# Redesigning a helical minibinder against MoaE

Target, the molybdenum cofactor biosynthesis protein MoaE from an Actinomycetes bacterium: MSPSGTSNGLGSRRSSGSSRSTPPAYPARAQGPGFGHPATMVLVREGLSVRVTTDPLDPAEAVAAVADEGAGGTCLFLGTVRDHSEEGPVTGLTYESWDELALARLRELGEELFARWPLRRAVLWHRSGELGVGEISVIVACSAAHRAEAFEACRHGIERLKQDVPIWKKEHLAHGESRWVMGA

Starting design, a 65-residue minibinder: MEYTLEQLLKLIEQLEKYFEENGGGKNTRFKQIFEYAKESPEKRKQAVEFVKKFGKDNGFEFKEQ

The predicted pose of the binder on its target:
């Protein structure tokens, strides 16, 4: 019998400072009005976490961020960098982001999700900068009392994120060529 | 020198053409820049700064005639 450690499967204690993983120390970004302050961080409604970061995204942190005693269903979507596209083999991606506008649009998307579905919590996190094959580019997570709402909101969240959030993807192809990838 | 909305739109159209030539398709994300710029002169200034930096960072030179 191995009763030890089973109650510690949830990493809630390590994710209690989730705001620290969104603003990696880059206060000198020249976009927007706020310099030297985490003004690029947008405070959002209770239960919604939005993030644009150059740091790797951690699915375990996202699961912890949407955990809720009133939630019986949680859906998580991970977008990852593939090793190919219609243009050929891919060695990596660059995501260009207008951080302040992207954060504002992610917040608006989160508010839409909460308005349309009885969600408990939601995560809308996107990576910016350079990514290699297999790295996670985006996490959308939704928790709700029941699974149907979690699935529906999560699907809608990723579809709208790809349509409306000002983050642009450039694929780096084998042999050194780079191409922008358009999502409509 | 401050840009007008019309001048900003011309910069955005050049980026759209650059994207079409280098990846296809129209991109609704550029419309987000223009809609944001319409909200105030301050936001227009921010949008111009972003668009010009975007082009510079990607080796694209704007034509400003």
């Amino acid at each position: 019998m191995s009763p030890s450690g089973t109650s510690n499967g949830l990493g809630s204690r390590r994710s209690s400072g989730s705001s620290r993983s969104t603003p990696p120390a880059y206060p000198a970004r020249a976009q927007g009005p706020g310099f030297g302050h985490p003004a690029t961080m947008v405070l959002v409604r209770e239960g919604l976490s939005v993030r644009v970061t150059t740091d790797p995204l951690d699915p375990a942190e996202a699961v912890a961020a949407v955990a809720d005693e009133g939630a019986g269903g949680t859906c998580l979507f991970l977008g990852t960098v593939r090793d190919h596209s219609e243009e050929g083999p891919v060695t990596g991606l660059t995501y260009e982001s207008w951080d302040e506008l992207a954060l504002a649009r992610l917040r608006e998307l989160g508010e839409e999700l909460f308005a349309r579905w009885p969600l408990r919590r939601a995560v809308l996190w996107h990576r910016s900068g350079e990514l290699g094959v297999g790295e996670i580019s985006v996490i959308v997570a939704c928790s709700a009392a029941h699974r149907a709402e979690a699935f529906e909101a999560c699907r809608h969240g990723i579809e709208r994120l790809k349509q409306d959030v000002p983050i642009w993807k450039k694929e780096h192809l084998a042999h050194g060529e780079s191409r922008w990838v358009m999502g409509a | 020198m401050e840009y007008t909305l019309e001048q900003l739109l011309k910069l955005i159209e050049q980026l759209e053409k650059y994207f079409e030539e280098n990846g296809g398709g129209k991109n609704t994300r550029f419309k987000q820049i223009f809609e944001y710029a319409k909200e105030s002169p301050e936001k227009r200034k921010q949008a111009v700064e972003f668009v010009k930096k975007f082009g510079k960072d990607n080796g694209f030179e704007f034509k400003e005639q």

The site on MoaE centred on the exposed tryptophans W98, W168 and W180. Beside them lay a loop containing V165, P166 and I167, and charged residues including E96, E100, R105 and K170. The binder met this surface with three helices: Y18 and F19 of helix 1 lay against target W180, helix 2 reached the loop and W98, and helix 3 crossed all three tryptophans.

All structures and outcomes described here are a structural model's predictions, and none was verified by measurement. Each design was made from the current lead, initially the starting design, and compared with it.

## 1. R29->V and F50->M

Together, R29->V in helix 2 and F50->M in helix 3 came out behind in the prediction. Binder R29 had hydrogen-bonded to the backbone of target K162, V165 and I167, while F50 had rested on target S97, W98 and W168. Valine cannot form such side-chain bonds, and methionine has no flat ring. The model found no reliable placement for the binder, and either loss could have been responsible.

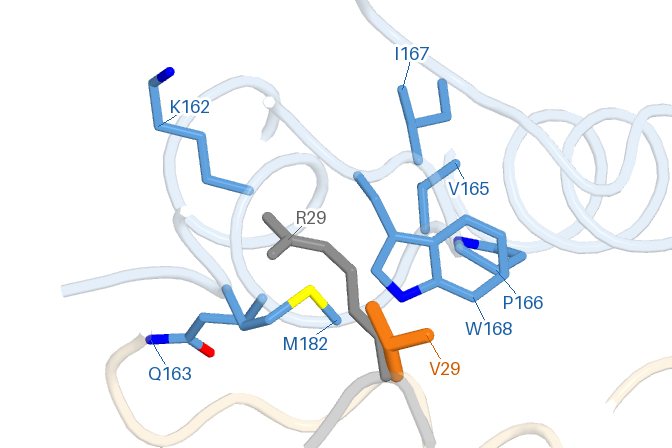
R29->V near target K162, V165, I167 and W168, with the old side chain gray, the new one orange and target residues blue. Dashes in these pictures mark polar contacts in a single prediction; a bond that most other predictions lack is treated as absent in the text.

## 2. R29->Y

R29->Y alone was predicted to strengthen binding greatly, and this design became the current lead. Tyrosine kept arginine's hydrogen bonds to the backbone of target K162 and V165, gave up the one to I167, and lay along the whole stretch from D164 to W168. A rigid ring with a hydroxyl tip probably suited this mix of nonpolar surface and exposed backbone. Binder Q32 also gained contact with target P166, and binder Y36 a hydrogen bond to target E100.

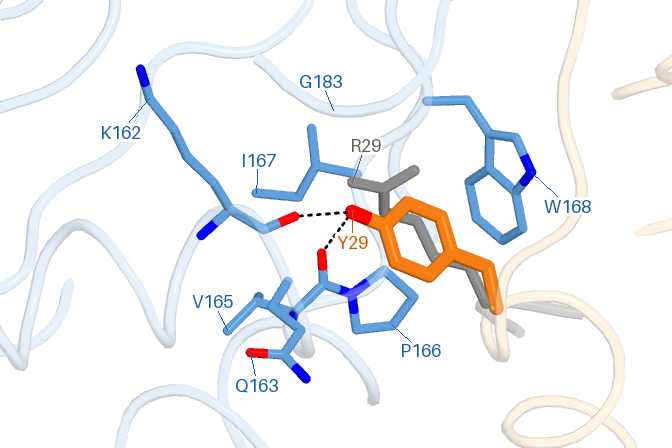
R29->Y near target K162 and V165 to W168, with the old binder laid onto the new pose.

## 3. Y29->R and D57->Y

The design with Y29->R and D57->Y was far inferior by the score. Arginine recovered its bond to the target's I167 backbone, but the binder shifted and its Q32 lost touch with target D164 and P166. In helix 3, Y57 removed a negative charge from beside target E96 and leaned on the target's own R29. Undoing the previous edit could explain the decline, leaving the value of Y57 uncertain.

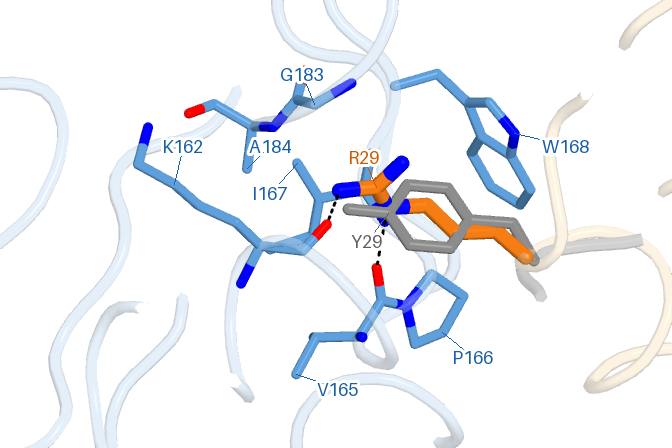
Y29->R near target K162 and V165 to W168, with the old binder laid onto the new pose.

## 4. F19->M, T28->D and Y36->Q

The predicted effect of F19->M, T28->D and Y36->Q was negative. M19 still touched target W168 and W180. In helix 2, D28 lost threonine's marginal contact with target Q163, and Q36 kept target W98 and L101 but no longer reached E100 or A104. The binder also moved, bringing its I33 against target L101, so the cost could not be traced to one edit.

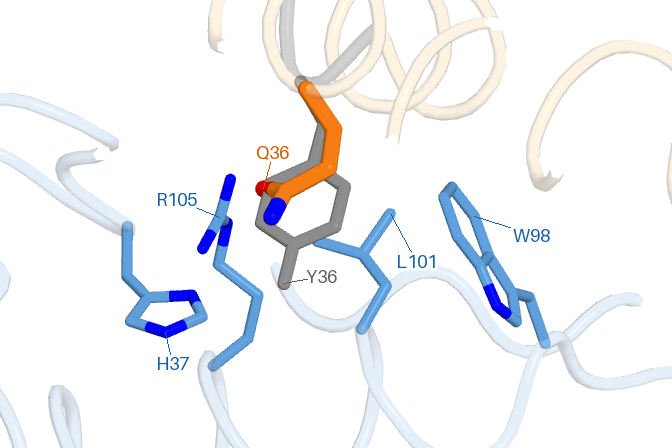
Y36->Q near target W98, L101 and R105, with the old binder laid onto the new pose.

## 5. F30->L

With F30->L in helix 2, the binder was much less likely to bind, by the model. Phenylalanine had sat against target W168, whereas leucine only grazed it, and binder Y36 lost its contacts with target E100 and A104. Since leucine is also hydrophobic, the ring's reach and shape were probably what mattered.

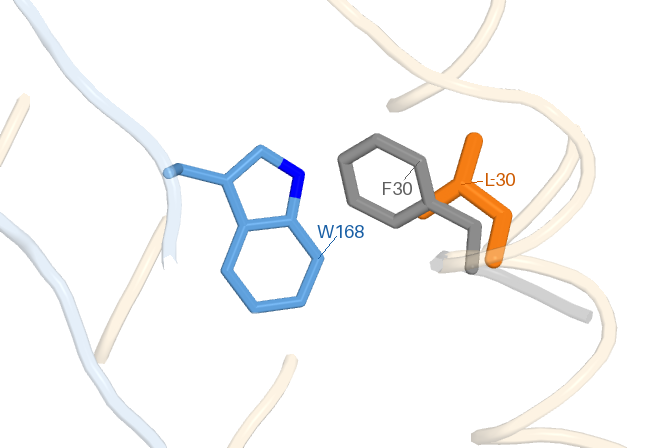
F30->L beside target W168.

## 6. N27->K and F54->L

N27->K with F54->L fell far behind in the prediction. N27, in the loop before helix 2, had touched target M182, and F54 in helix 3 had spanned target E96, W168 and W180. No dependable complex emerged. Losing a ring that bridged tryptophans was a plausible cause, although the added charge at 27 could not be excluded.

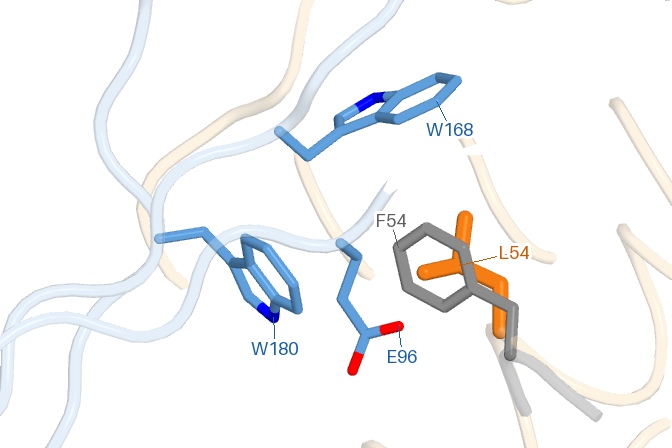
F54->L near target E96, W168 and W180.

## 7. F30->A

F30->A was predicted to weaken binding sharply. Alanine made no lasting contact with the target, leaving W168 without this partner. Hydrogen bonds from binder Y18 to target W180 and from binder Q32 to target R105 also disappeared. As with leucine, the losses spread beyond the edit, suggesting that F30 helped seat the binder as a whole.

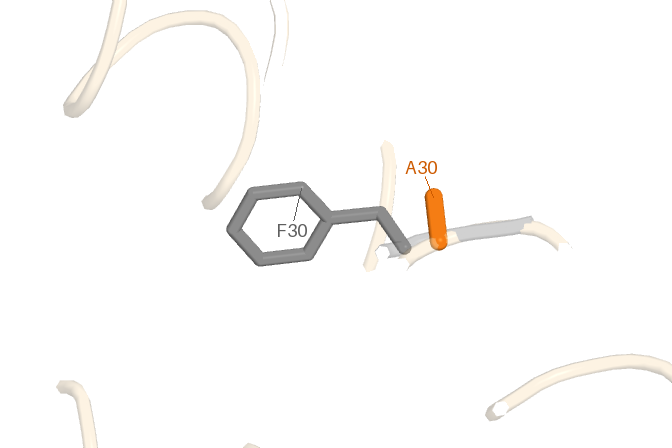
F30->A, with the old binder laid onto the new pose and no target residue close enough to draw.

## 8. K31->R, E39->R and F50->Y

The combination of K31->R, E39->R and F50->Y proved far inferior by the score. Position 31 in helix 2 stayed out of contact. R39, further along that helix, gained a salt bridge to target E108, as did binder K43 to target E100. Y50 kept phenylalanine's contacts and added a hydrogen bond to target E96. However, binder Y18 and N22 both let go of target W180. The new polar links apparently did not compensate, though no edit could be singled out.

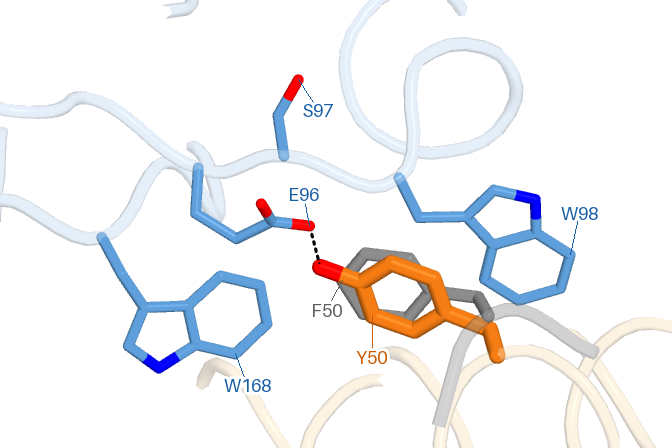
F50->Y near target E96, S97, W98 and W168.

## 9. K26->W and F50->T

K26->W and F50->T had a strongly negative predicted effect. Loop residue K26 had only brushed target M182, while F50 had covered target S97, W98 and W168. The model could not settle on a binding arrangement. Small, polar threonine was an unlikely substitute for that ring, but the bulky loop edit may also have contributed.

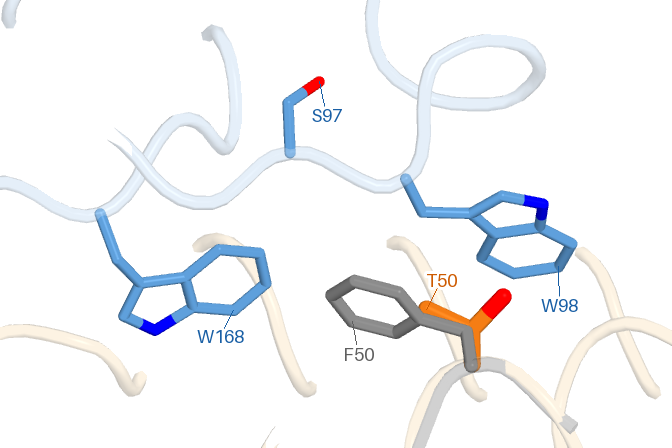
F50->T near target S97, W98 and W168, with the variant laid onto the earlier design's pose.

## 10. Y36->V

Y36->V finished about level in the prediction and was not carried forward. Tyrosine had touched target W98, E100, L101 and A104 and hydrogen-bonded to E100, whereas valine retained only W98. Those outer contacts therefore seemed dispensable, a reminder that a widely connected residue need not be an essential one.

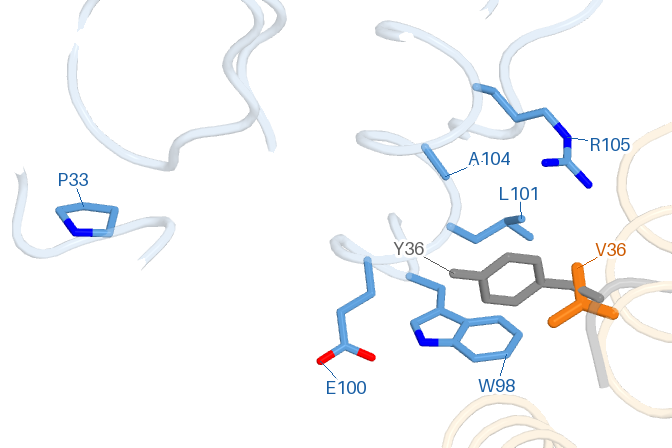
Y36->V near target W98, E100, L101 and A104.

## 11. G23->A, N27->R and F30->L

G23->A, N27->R and F30->L made the binder far less likely to bind, by the model. Loop residues G23 and N27 had lain by target W180 and M182, respectively, and F30 against W168. The new design's position was too uncertain to assign contacts. F30->L had already been costly alone, so the loop edits could not be judged beyond their failure to rescue it.

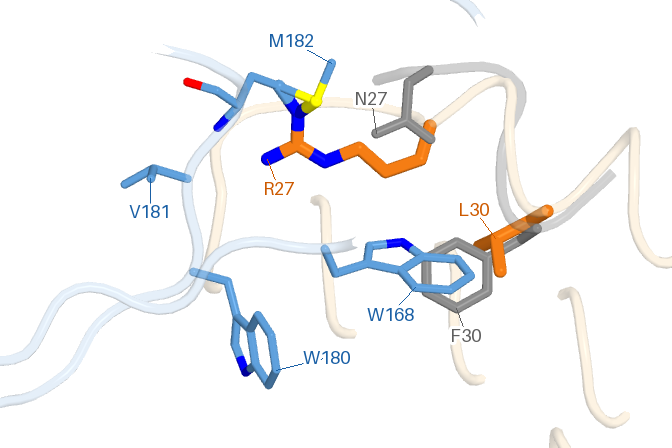
N27->R and F30->L near target W168, W180, V181 and M182.

## 12. Y18->F and K43->L

Y18->F with K43->L came out ahead in the prediction and became the current lead. Lacking the hydroxyl, F18 lost both the hydrogen bond and the packing with target W180. In helix 3, L43 settled against target W98 and E100, which lysine had scarcely reached, and binder Q46 gained a hydrogen bond to W98. Binder Y36 lost its bond to E100. Better coverage of W98 may have outweighed the losses, but neither edit was tested alone.

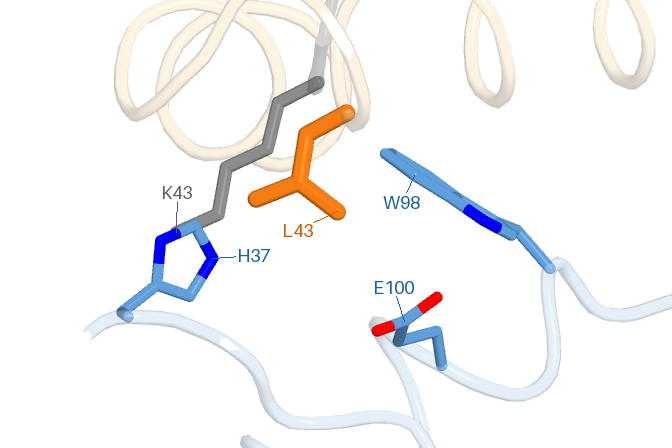
K43->L near target H37, W98 and E100.

## 13. F18->Y, F19->V and Q46->K

The design carrying F18->Y, F19->V and Q46->K was superior by the score and took over as the current lead. Restored Y18 regained its packing and hydrogen bond with target W180, and V19 kept W180 while giving up W168. In helix 3, K46 stayed against target W98 and traded glutamine's hydrogen bonds for a salt bridge to target E100, a natural partner for lysine. Binder N58 gained a hydrogen bond to target E96, while L43 lost its contacts. The credit belonged to the edits as a set.

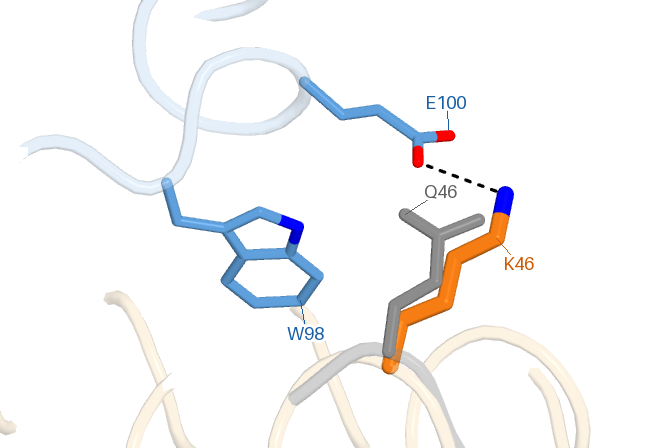
Q46->K beside target W98 and E100.

## 14. Y18->L, N22->I and F50->I

Y18->L, N22->I and F50->I were together predicted to weaken binding severely. Y18 had hydrogen-bonded to target W180, and N22, just after helix 1, had paired backbone to backbone with the same residue. F50 had lain against target W98 and W168. With both rings replaced by branched side chains, no credible pose remained to show which edit mattered most.

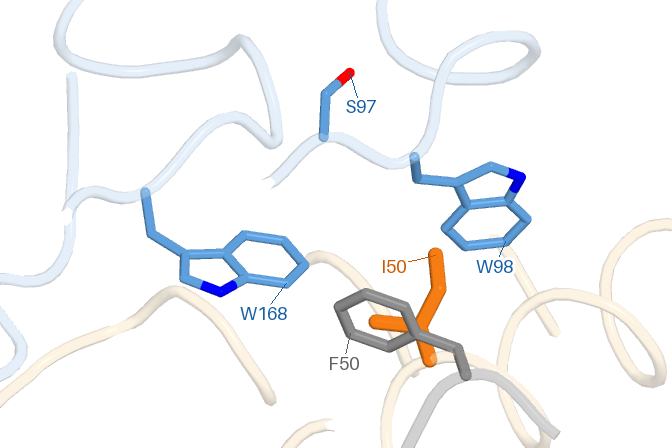
F50->I near target S97, W98 and W168.

## 15. F50->L

On its own, F50->L landed far behind in the prediction. The model could no longer dock the binder with confidence once the ring touching target S97, W98 and W168 was gone. This isolated a position previously edited only in combinations. Methionine, threonine and isoleucine had also accompanied uncertain poses, whereas tyrosine had kept the local contacts, suggesting that the spot needed an aromatic face.

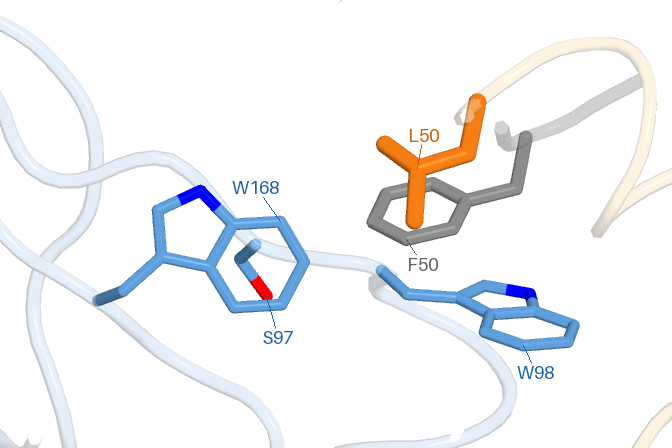
F50->L near target S97, W98 and W168.

## 16. V19->Q

The predicted effect of V19->Q in helix 1 was large and negative. Valine had rested on target W180, but glutamine yielded no trustworthy pose. Phenylalanine, methionine and valine had all maintained that contact, so the position seemed to need nonpolar character more than a particular size. An amide there may have been hard to bury.

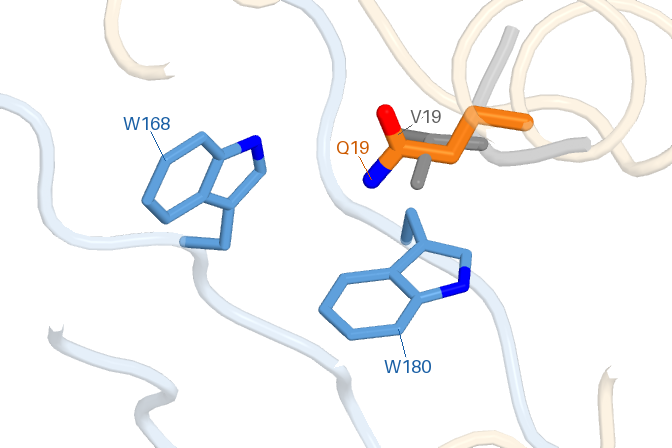
V19->Q near target W168 and W180, with the variant laid onto the earlier design's pose.

## 17. G24->Q, F30->W and N58->R

After G24->Q, F30->W and N58->R, binding was much less likely, by the model. Loop residue G24 had skirted target W180 to M182, F30 had met W168, and N58 in helix 3 had touched W180 and hydrogen-bonded to target E96 and K170. Every replacement was larger, and arginine risked repelling K170. Crowding was possible, but without a reliable structure the cause stayed open.

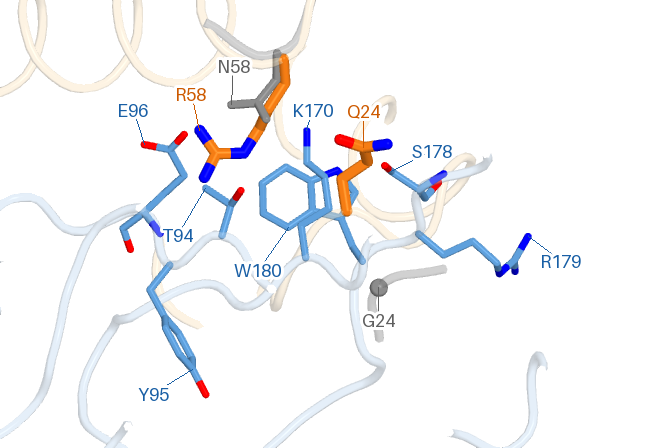
N58->R and G24->Q near target E96, K170, R179 and W180, with the variant laid onto the earlier design's pose.

## 18. T28->R, Y29->V and I33->W

The helix 2 edits T28->R, Y29->V and I33->W left the design far inferior by the score, with no well-defined complex. T28 had been marginally close to target D164, Y29 had held the target's loop, and I33 had fitted against target W98 and W168. Valine removed the ring and hydroxyl at 29, and tryptophan may have overfilled 33, but these effects were not separated.

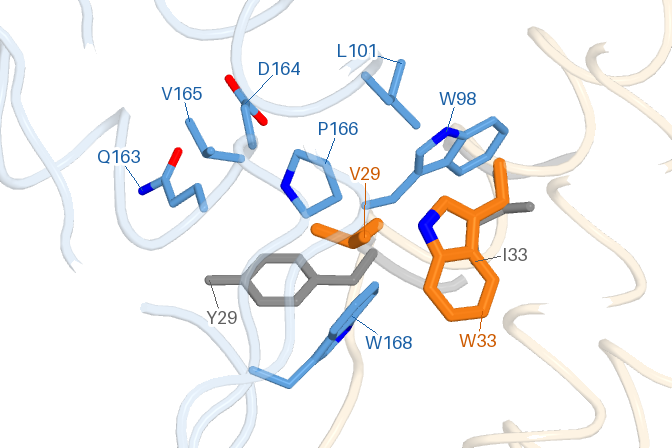
Y29->V and I33->W near target W98, V165, P166 and W168.

## What the target wants from a binder

The best design overall was design 13, which carried F19->V, R29->Y, K43->L and Q46->K. It came out far ahead of the start in the prediction, and its interface was modelled with confidence.

Final sequence: MEYTLEQLLKLIEQLEKYVEENGGGKNTYFKQIFEYAKESPELRKKAVEFVKKFGKDNGFEFKEQ

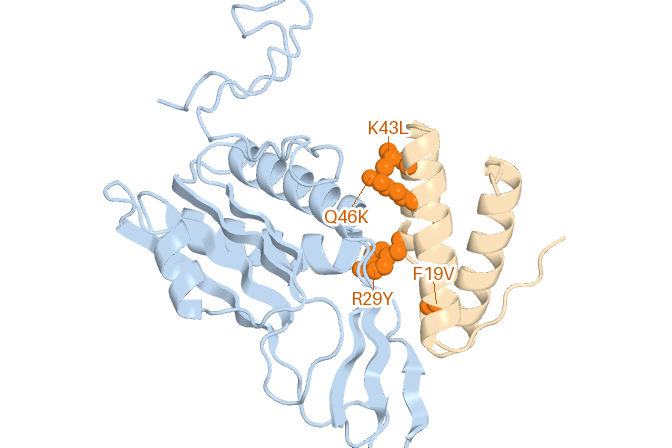
The final complex, with the target pale blue, the binder pale orange and side chains that differ from the start as orange spheres.

The predictions favor a binder that covers the target's tryptophans and grips the adjacent loop. Single edits gave the clearest evidence: tyrosine at binder position 29, to lie along the loop and hydrogen-bond to its backbone; phenylalanine at 30 and 50, against target W168 and, for 50, W98; and a nonpolar residue at 19, against target W180.

With less direct support, they favor keeping binder I33 and F54 on the tryptophans, Y18 and the N22 backbone bonded to target W180, and N58 bonded to target E96 and K170. Binder K46 opposite target E100 and leucine at 43 each arrived in a favorable combination, although L43 ended without steady target contact. Position 36 tolerated valine in place of tyrosine.

The predictions argue against shrinking the rings at 30 or 50, even to leucine, against placing glutamine at 19, and against accepting new salt bridges at the rim when the hold on target W180 is lost.